The target is a putative zinc ribbon domain-containing protein. Its binding site spreads over helices and loops, mixing aromatic and other nonpolar side chains with polar and acidic ones. Every structure and outcome here is computed, and nothing comes from an assay.

The target's sequence: MDNTQMKFCQSCAMPLESEELQGTNADGSRNGDYCHYCFVNGNFAKEETMEEMIESCVPFVSKGNPWPDEETARKSMLELFPQLKRWKK

Our starting point, a 90-residue helical minibinder: SKSLAELRRELLRAMREVTDYVMRKNGIPPDNADAEMAFWFALATAYLLGDFALVDAVMEAYRGDPEMVRLLSDFKRVMRETLELERALQ

A model of the two together, with the target as the first chain:
């Protein structure tokens, strides 16, 4: 019933459609909520705030890749990320 | 007609093609985790927000690069088809 949404990382929004993209729990099994960059051996790979993660990504996706500038990229991330499980209050 | 699962596989493939191209075009090594996450996130954000205007703006900025325009056009088409089917199934 609830298979109408694509699975995506609840930390960084990376798609999780294949098992190799998924993170790992402490027992080595795959975690269906987080990607392999964000969640390793049952822990988040980096202790960081939502804002710190956004700022680390902004330089790569601004200047037309795909956002035209850093302000636009940051605004888009600030709109989406609070809806993700890791960052939701 | 295509199933939602088929459309989502096509969407993932389209996102990967754009991401791979952008990383190559900018000389970013394929093992740069921050860049890969950021590019995947950017495309996922357009899809999750239904923001076709963002995709159109990027395509206009890349109008001198026919391959990037082609890849983004493919992404936009699959994005639209996927969103339309998701809405129909709600």
């Amino acid at each position: 019933m609830d298979n109408t949404q694509m699975k995506f990382c609840q930390s960084c929004a990376m798609p999780l459609e294949s098992e190799e993209l998924q993170g790992t729990n402490a027992d080595g099994s795959r975690n269906g909520d987080y990607c392999h960059y964000c969640f390793v051996n049952g822990n988040f790979a980096k202790e960081e705030t939502m804002e710190e993660m956004i700022e680390s990504c902004v330089p790569f996706v601004s200047k037309g890749n795909p956002w035209p500038d850093e302000e636009t990229a940051r605004k888009s991330m600030l709109e989406l990320f609070p809806q993700l499980k890791r960052w939701k209050k | 007609s295509k199933s939602l699962a088929e459309l989502r596989r096509e969407l993932l493939r389209a996102m990967r093609e754009v991401t791979d191209y952008v990383m190559r075009k900018n000389g970013i090594p394929p093992d740069n985790a921050d860049a890969e996450m950021a590019f995947w996130f950017a495309l996922a954000t357009a899809y999750l927000l239904g923001d076709f205007a963002l995709v159109d703006a990027v395509m206009e900025a890349y109008r001198g690069d026919p391959e990037m325009v082609r890849l983004l056009s493919d992404f936009k088409r699959v994005m639209r088809e996927t969103l339309e089917l998701e809405r129909a199934l709600q």

Each design modifies the best so far, the incumbent. Replacements are always in the binder, and the residues they touch are the target's.

## Design 1

We begin with Phe39Thr/Val58Ala/Tyr62Trp. Phe39, in helix 2, rests on target Phe60 and Asn65. In helix 3, Val58 meets Pro66, and Tyr62 hydrogen-bonds to Asn65 and the Gly64 backbone.

For predicted binding, the trio is highly beneficial, and it becomes the incumbent. Thr39 now hydrogen-bonds to Asn65, Ala58 meets Trp67, and Trp62 still holds Gly64. A small hydroxyl plausibly suits this polar loop, though we can't apportion credit.

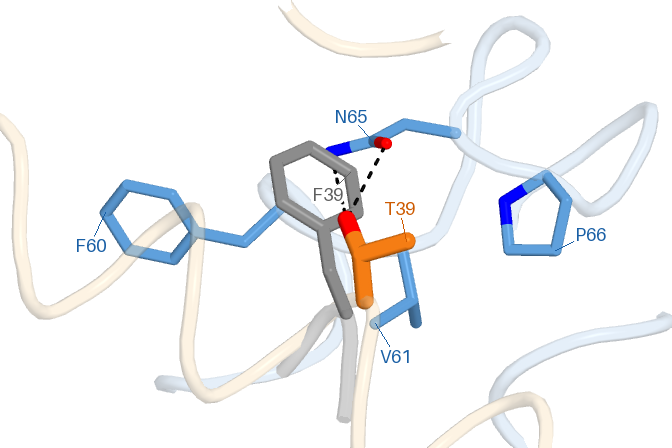
Phe39Thr near target Phe60 and Asn65, with the old side chain gray, the new orange and target residues blue. Dashes in these pictures mark polar contacts in a single prediction; a bond that most other predictions lack is treated as absent in the text.

## Design 2

Next comes Ala5Arg/Met37Arg. Ala5, in helix 1, has no steady partner; Met37, in helix 2, lies against target Met14 and Tyr37.

So here's the deal: predicted binding is far worse. Arg5 grazes Asp2, and Arg37 trades Met14 for Cys12. Charge may be unwelcome in this largely nonpolar patch.

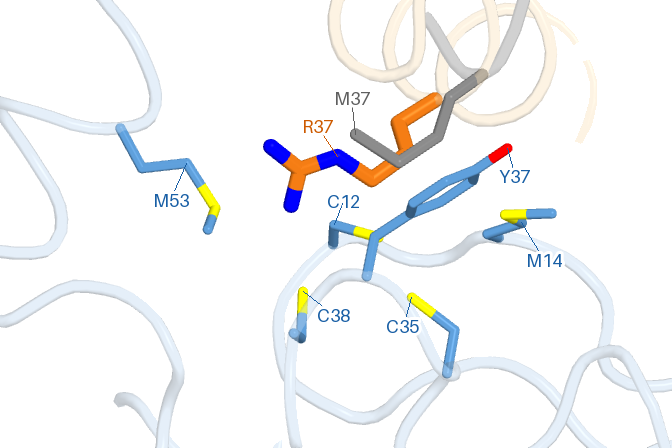
Met37Arg beside target Cys12, Met14 and Tyr37.

## Design 3

Ala33Tyr/Ala42Ile enlarges two helix 2 residues. Ala33 brushes target Tyr37, while Ala42 sits against Val61, Pro66 and Trp67.

The pair likely leaves complex formation about unchanged, so the incumbent stays. Tyr33 meets Cys12 and Tyr37, Ile42 loses Val61, and the binder shifts. Gains and losses may cancel.

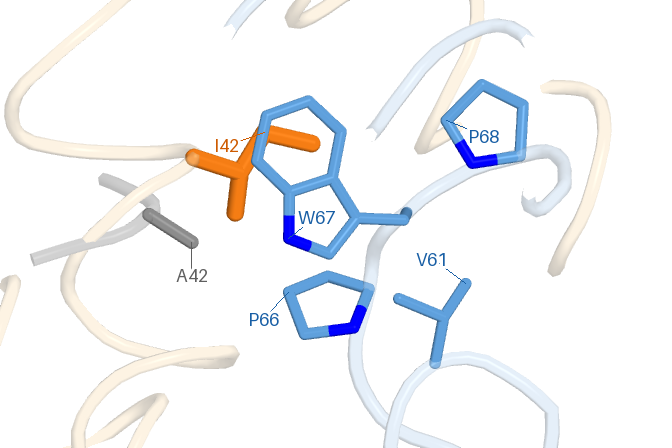
Ala42Ile near target Val61, Pro66 and Trp67.

## Design 4

Still in helix 2, take Ala38Met/Thr45Ser/Tyr47Val. Ala38 touches target Phe60, Thr45 touches Ser76 and Leu80, and Tyr47 covers Met6 and Phe8.

In the model, this variant performs far worse than the incumbent. Met38 adds Cys57, but Ser45 hardly reaches the target and Val47 loses Met6. Crowding at one spot and thinner packing at two could each contribute.

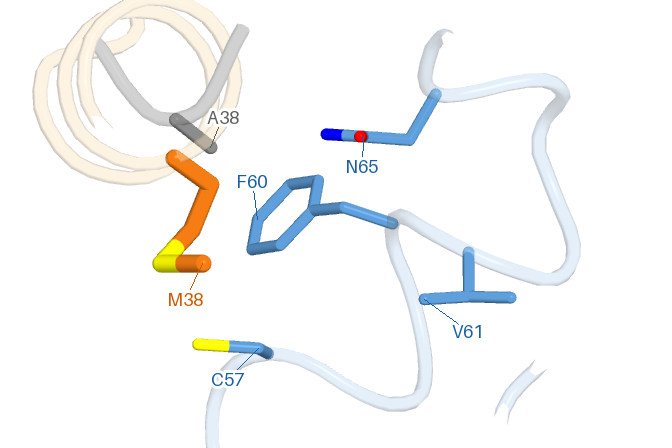
Ala38Met beside target Cys57 and Phe60.

## Design 5

Ala38Trp/Thr39Phe replaces the alanine on target Phe60 and the threonine bonded to Asn65.

Carrying these, the modelled complex appears far less stable. Trp38 spreads over Cys57, Phe60, Val61 and Met77, while Phe39 touches Asn65 without a hydrogen bond. Apparently, more contact needn't mean a better fit.

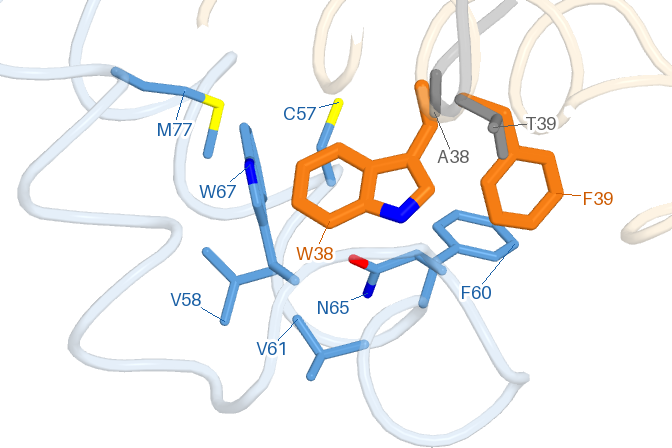
Ala38Trp/Thr39Phe among target Cys57, Phe60, Val61 and Asn65.

## Design 6

Now consider Phe41Glu/Leu54Ala. Phe41, midway along helix 2, contacts target Cys57 and Val61; Leu54, in helix 3, contacts Trp67 and Ser76.

According to the prediction, the binder becomes far worse at holding the target. Glu41 lies among Cys12, Cys57, Met77 and Phe81, where burying a charge is probably costly. Ala54 keeps only Trp67.

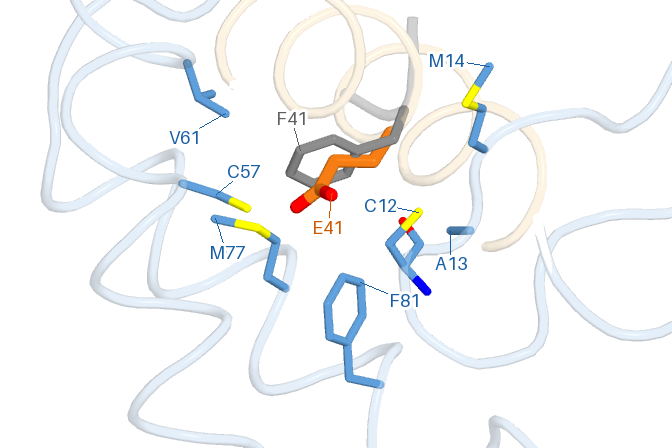
Phe41Glu among target Cys12, Cys57, Met77 and Phe81.

## Design 7

In Ile28Leu/Leu49Glu, the loop residue Ile28 starts out grazing target Asn65, and Leu49, in helix 2, lies on Ser76, Glu79 and Leu80.

For computed binding, this is strongly detrimental. The binder shifts, Leu28 has no steady contact, and Glu49 hydrogen-bonds to Gln83. Lost packing and repulsion from target Glu79 may outweigh that bond.

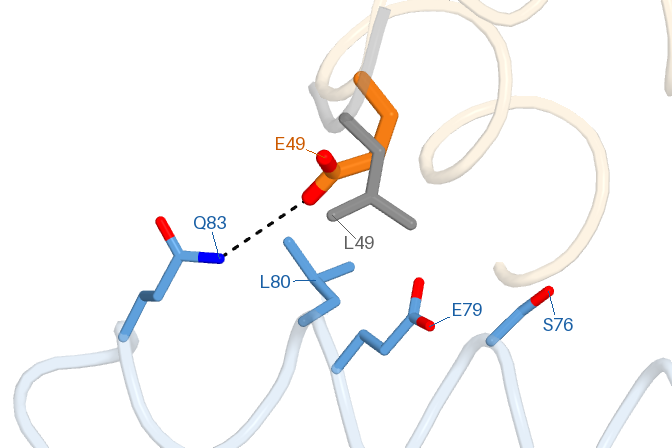
Leu49Glu near target Glu79, Leu80 and Gln83.

## Design 8

What about Asn26Tyr/Tyr47Phe? Asn26, in helix 1, skims target Lys63, Gly64 and Asn65, while Tyr47 covers Met6 and Phe8.

Here's the deal: we expect far weaker binding. Tyr26 hydrogen-bonds to the Lys63 backbone and leans on Asn65, and Phe47 keeps only Phe8. These contacts don't explain so large a drop.

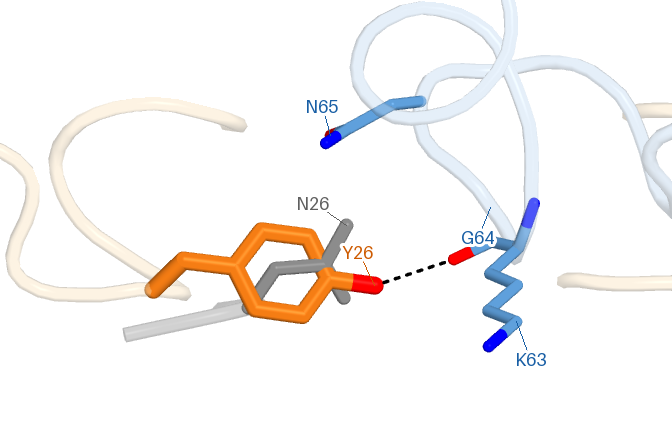
Asn26Tyr beside target Lys63, Gly64 and Asn65.

## Design 9

Ala5Leu/Phe41Ile/Val55Lys spans three helices. Ala5 lacks a steady contact, Phe41 meets target Cys57 and Val61, and Val55 brushes Trp67.

This set likely disfavors complex formation, and strongly. Leu5 reaches Thr4, Lys55 still brushes Trp67, and Ile41 switches to Cys12, Met77 and Phe81. Binder Thr39 loses its bond to Asn65, which may be part of the cost.

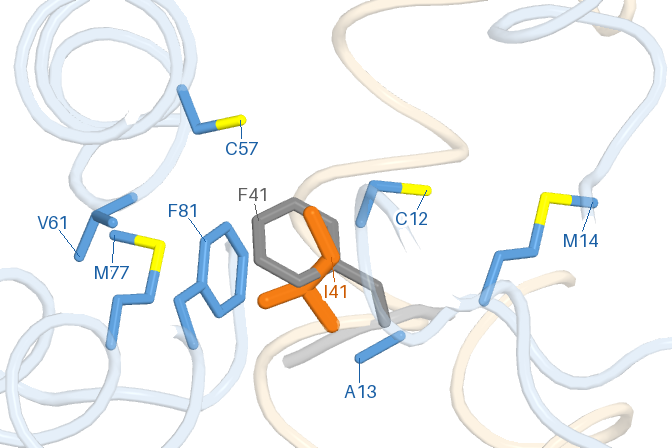
Phe41Ile among target Cys12, Met77 and Phe81.

## Design 10

With Asn26Leu/Leu54Arg, we replace the asparagine skimming target Lys63 through Asn65 and the leucine on Trp67 and Ser76.

The variant is predicted to perform far worse than the incumbent. Leu26 only grazes Lys63; Arg54 keeps Trp67 and hydrogen-bonds to Ser76. Binder Phe41 and Ala42 both lose Val61, suggesting that helix 2 sits less well.

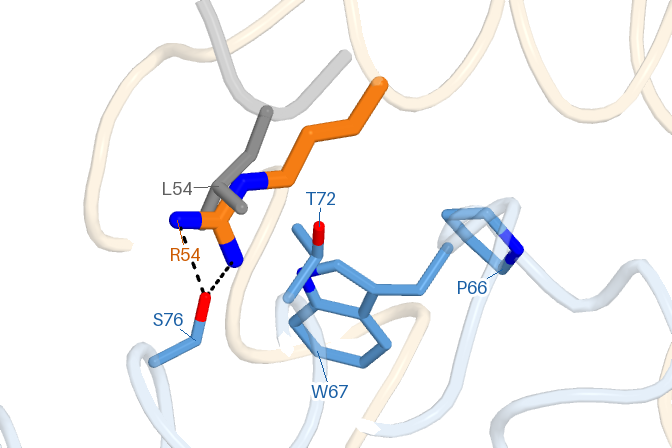
Leu54Arg near target Trp67 and Ser76.

## Design 11

Next is Val22Ser/Ala38Val. Val22, in helix 1, rests on target Asn65, and Ala38 on Phe60.

With this pair, the computed complex appears much less stable. Ser22 makes only glancing contacts, Val38 adds Cys57 and Asn65, and binder Thr39 loses its hydrogen bond. Room at position 38 may be limited.

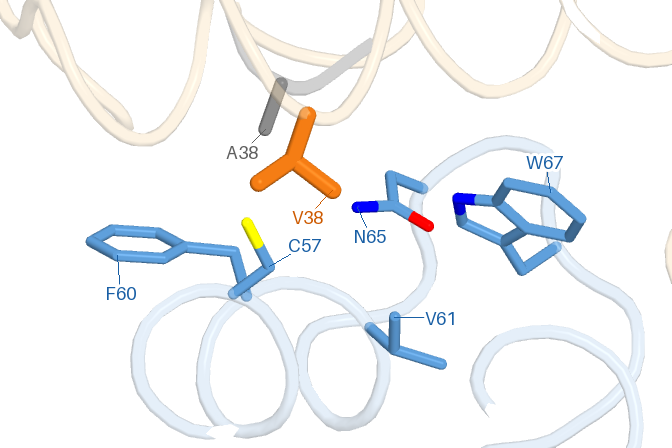
Ala38Val beside target Cys57, Phe60 and Asn65.

## Design 12

Thr45Trp/Leu48Phe adds two aromatics to helix 2. Thr45 touches target Ser76 and Leu80, and Leu48 bridges Phe8 and Leu80.

The prediction has the binder holding the target far less well. Trp45 adds Trp67 and Glu79, but Phe48 loses Phe8 and the binder moves, perhaps displaced by the bulk.

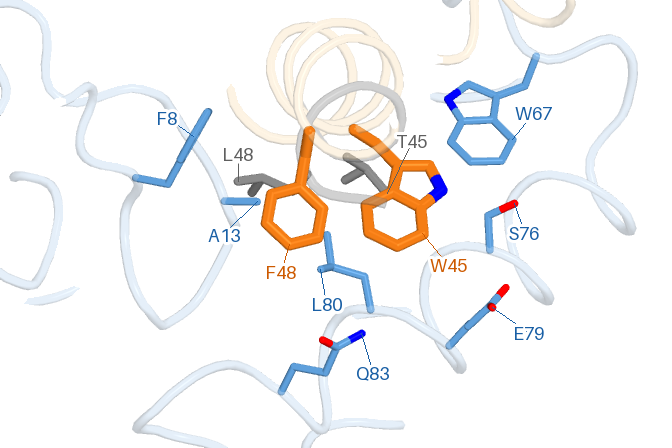
Thr45Trp/Leu48Phe near target Phe8, Trp67 and Leu80.

## Design 13

Now take Leu48Tyr/Leu49Arg/Trp62Gln. Between them, the leucines cover target Phe8, Ser76, Glu79 and Leu80, while Trp62 holds Gly64.

For modelled binding, the combination is detrimental. The binder shifts, and Tyr48 gains a hydrogen bond to the Ala13 backbone but loses Leu80. Arg49 and Gln62 merely skim the surface. The new polar contacts probably don't repay the lost packing.

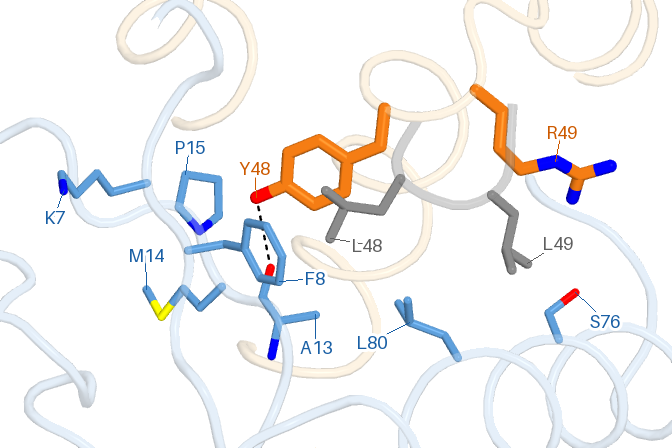
Leu48Tyr/Leu49Arg near target Phe8, Ala13, Ser76 and Leu80.

## Design 14

Ser3Asp/Ile28Tyr changes two loop residues. Ser3 has no steady partner, and Ile28 grazes target Asn65.

Here's the deal with this one: it's predicted to bind worse. Asp3 stays unengaged, and Tyr28 brushes Phe60 and Asn65. The cause may be indirect, since binder Thr39 loses its bond to Asn65 as binder Asn26 gains one.

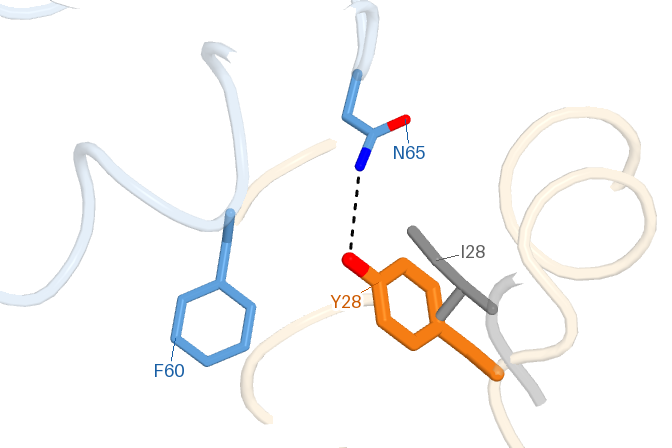
Ile28Tyr beside target Phe60 and Asn65.

## Design 15

Back in helix 2, we have Trp40Arg/Tyr47Phe. Trp40 lies on target Pro15, and Tyr47 on Met6 and Phe8.

The pair likely favors complex formation, and it becomes the incumbent. Arg40 rests against Met14 and forms a salt bridge with Glu17, while Phe47 keeps both partners. Charge pairing is a plausible reason, although neither replacement is tested alone.

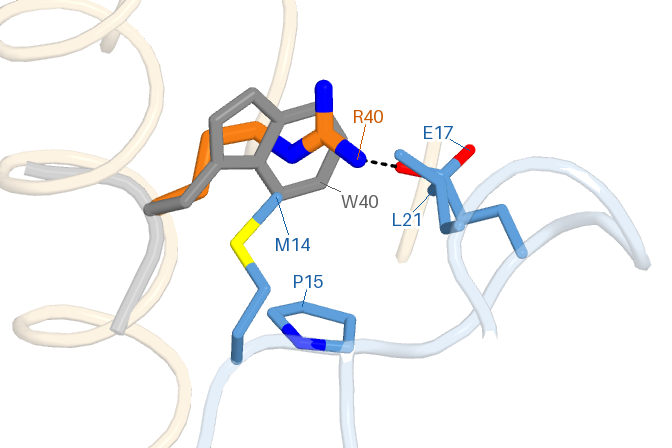
Trp40Arg near target Met14, Pro15 and Glu17.

## Design 16

Consider Phe41Val/Ala46Glu. Phe41 now touches target Ala13, Met14, Cys57, Val61 and Met77; Ala46, on the same helix, touches Trp67.

In the calculation, this variant performs far worse than the incumbent. Val41 meets Cys12, Met14 and Phe81, and Glu46 presses a charge against Trp67. That mismatch may hurt, as may the loss of binder Thr39's hydrogen bond.

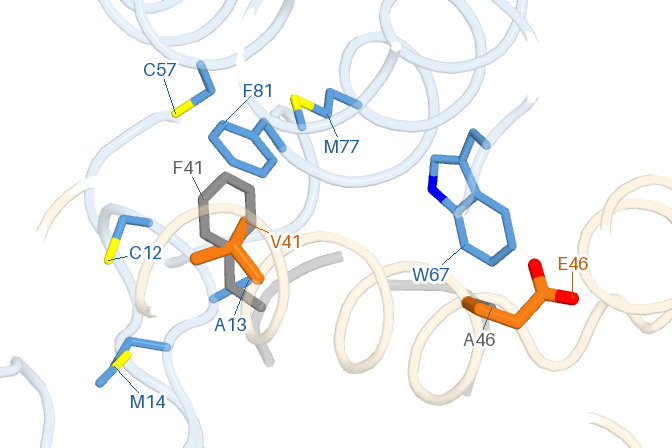
Phe41Val/Ala46Glu among target Cys12, Met14, Trp67 and Phe81.

## Design 17

Val22Ala/Phe41Gly trims the valine on target Asn65 and removes the ring lying among Ala13, Met14, Cys57, Val61 and Met77.

Carrying both, the predicted complex appears more stable, giving us a new incumbent. Ala22 keeps Asn65, while Gly41 scarcely touches the target. Binder Met23 and Asn26 gain hydrogen bonds to Asn65 and Gly64, respectively. Less bulk may let helix 1 settle against that loop, but we can't separate the two replacements.

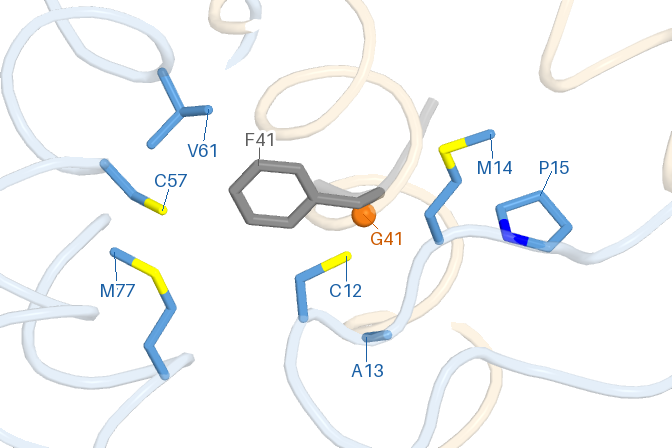
Phe41Gly near target Cys12, Ala13 and Met14.

## What the target wants

Design 17 is the overall best, predicted to bind far better than the start. It carries Val22Ala/Phe39Thr/Trp40Arg/Phe41Gly/Tyr47Phe/Val58Ala/Tyr62Trp.

Its sequence: SKSLAELRRELLRAMREVTDYAMRKNGIPPDNADAEMATRGALATAFLLGDFALVDAAMEAWRGDPEMVRLLSDFKRVMRETLELERALQ

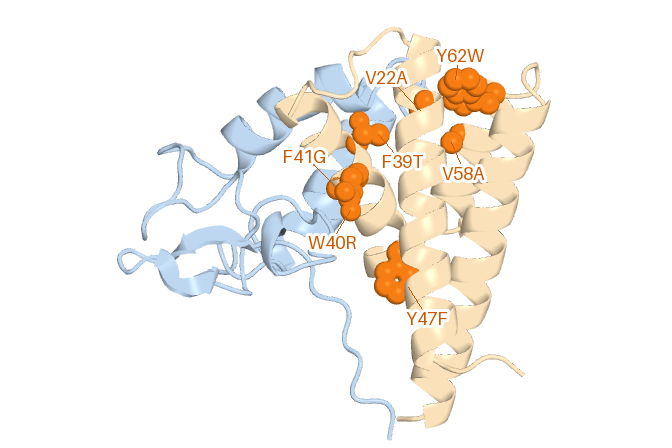
The final complex, with the target pale blue, the binder pale orange and side chains that differ from the start as orange spheres.

Because replacements come in groups, our lessons are inferences. The predictions favor a largely nonpolar helix 2: Met37 on target Met14 and Tyr37, Phe47 on Met6 and Phe8, and compact Thr45 with Leu48 and Leu49 around Leu80. On the flanks, binder Arg8, Leu11 and Leu12 cover target Met6, while binder Leu54 and Ala58 meet Trp67.

They also favor well-placed polar partners: Thr39 for target Asn65, Trp62 for the Gly64 backbone, and Arg40 for Glu17. Small residues suit binder position 38 and, together, positions 22 and 41. Smaller isn't automatically better, since designs with serine at 22, or valine or isoleucine at 41, fare poorly.

Finally, the predictions favor avoiding extra bulk at binder positions 38, 45 and 48, and keeping charge away from 37, 41, 46, 49 and 54.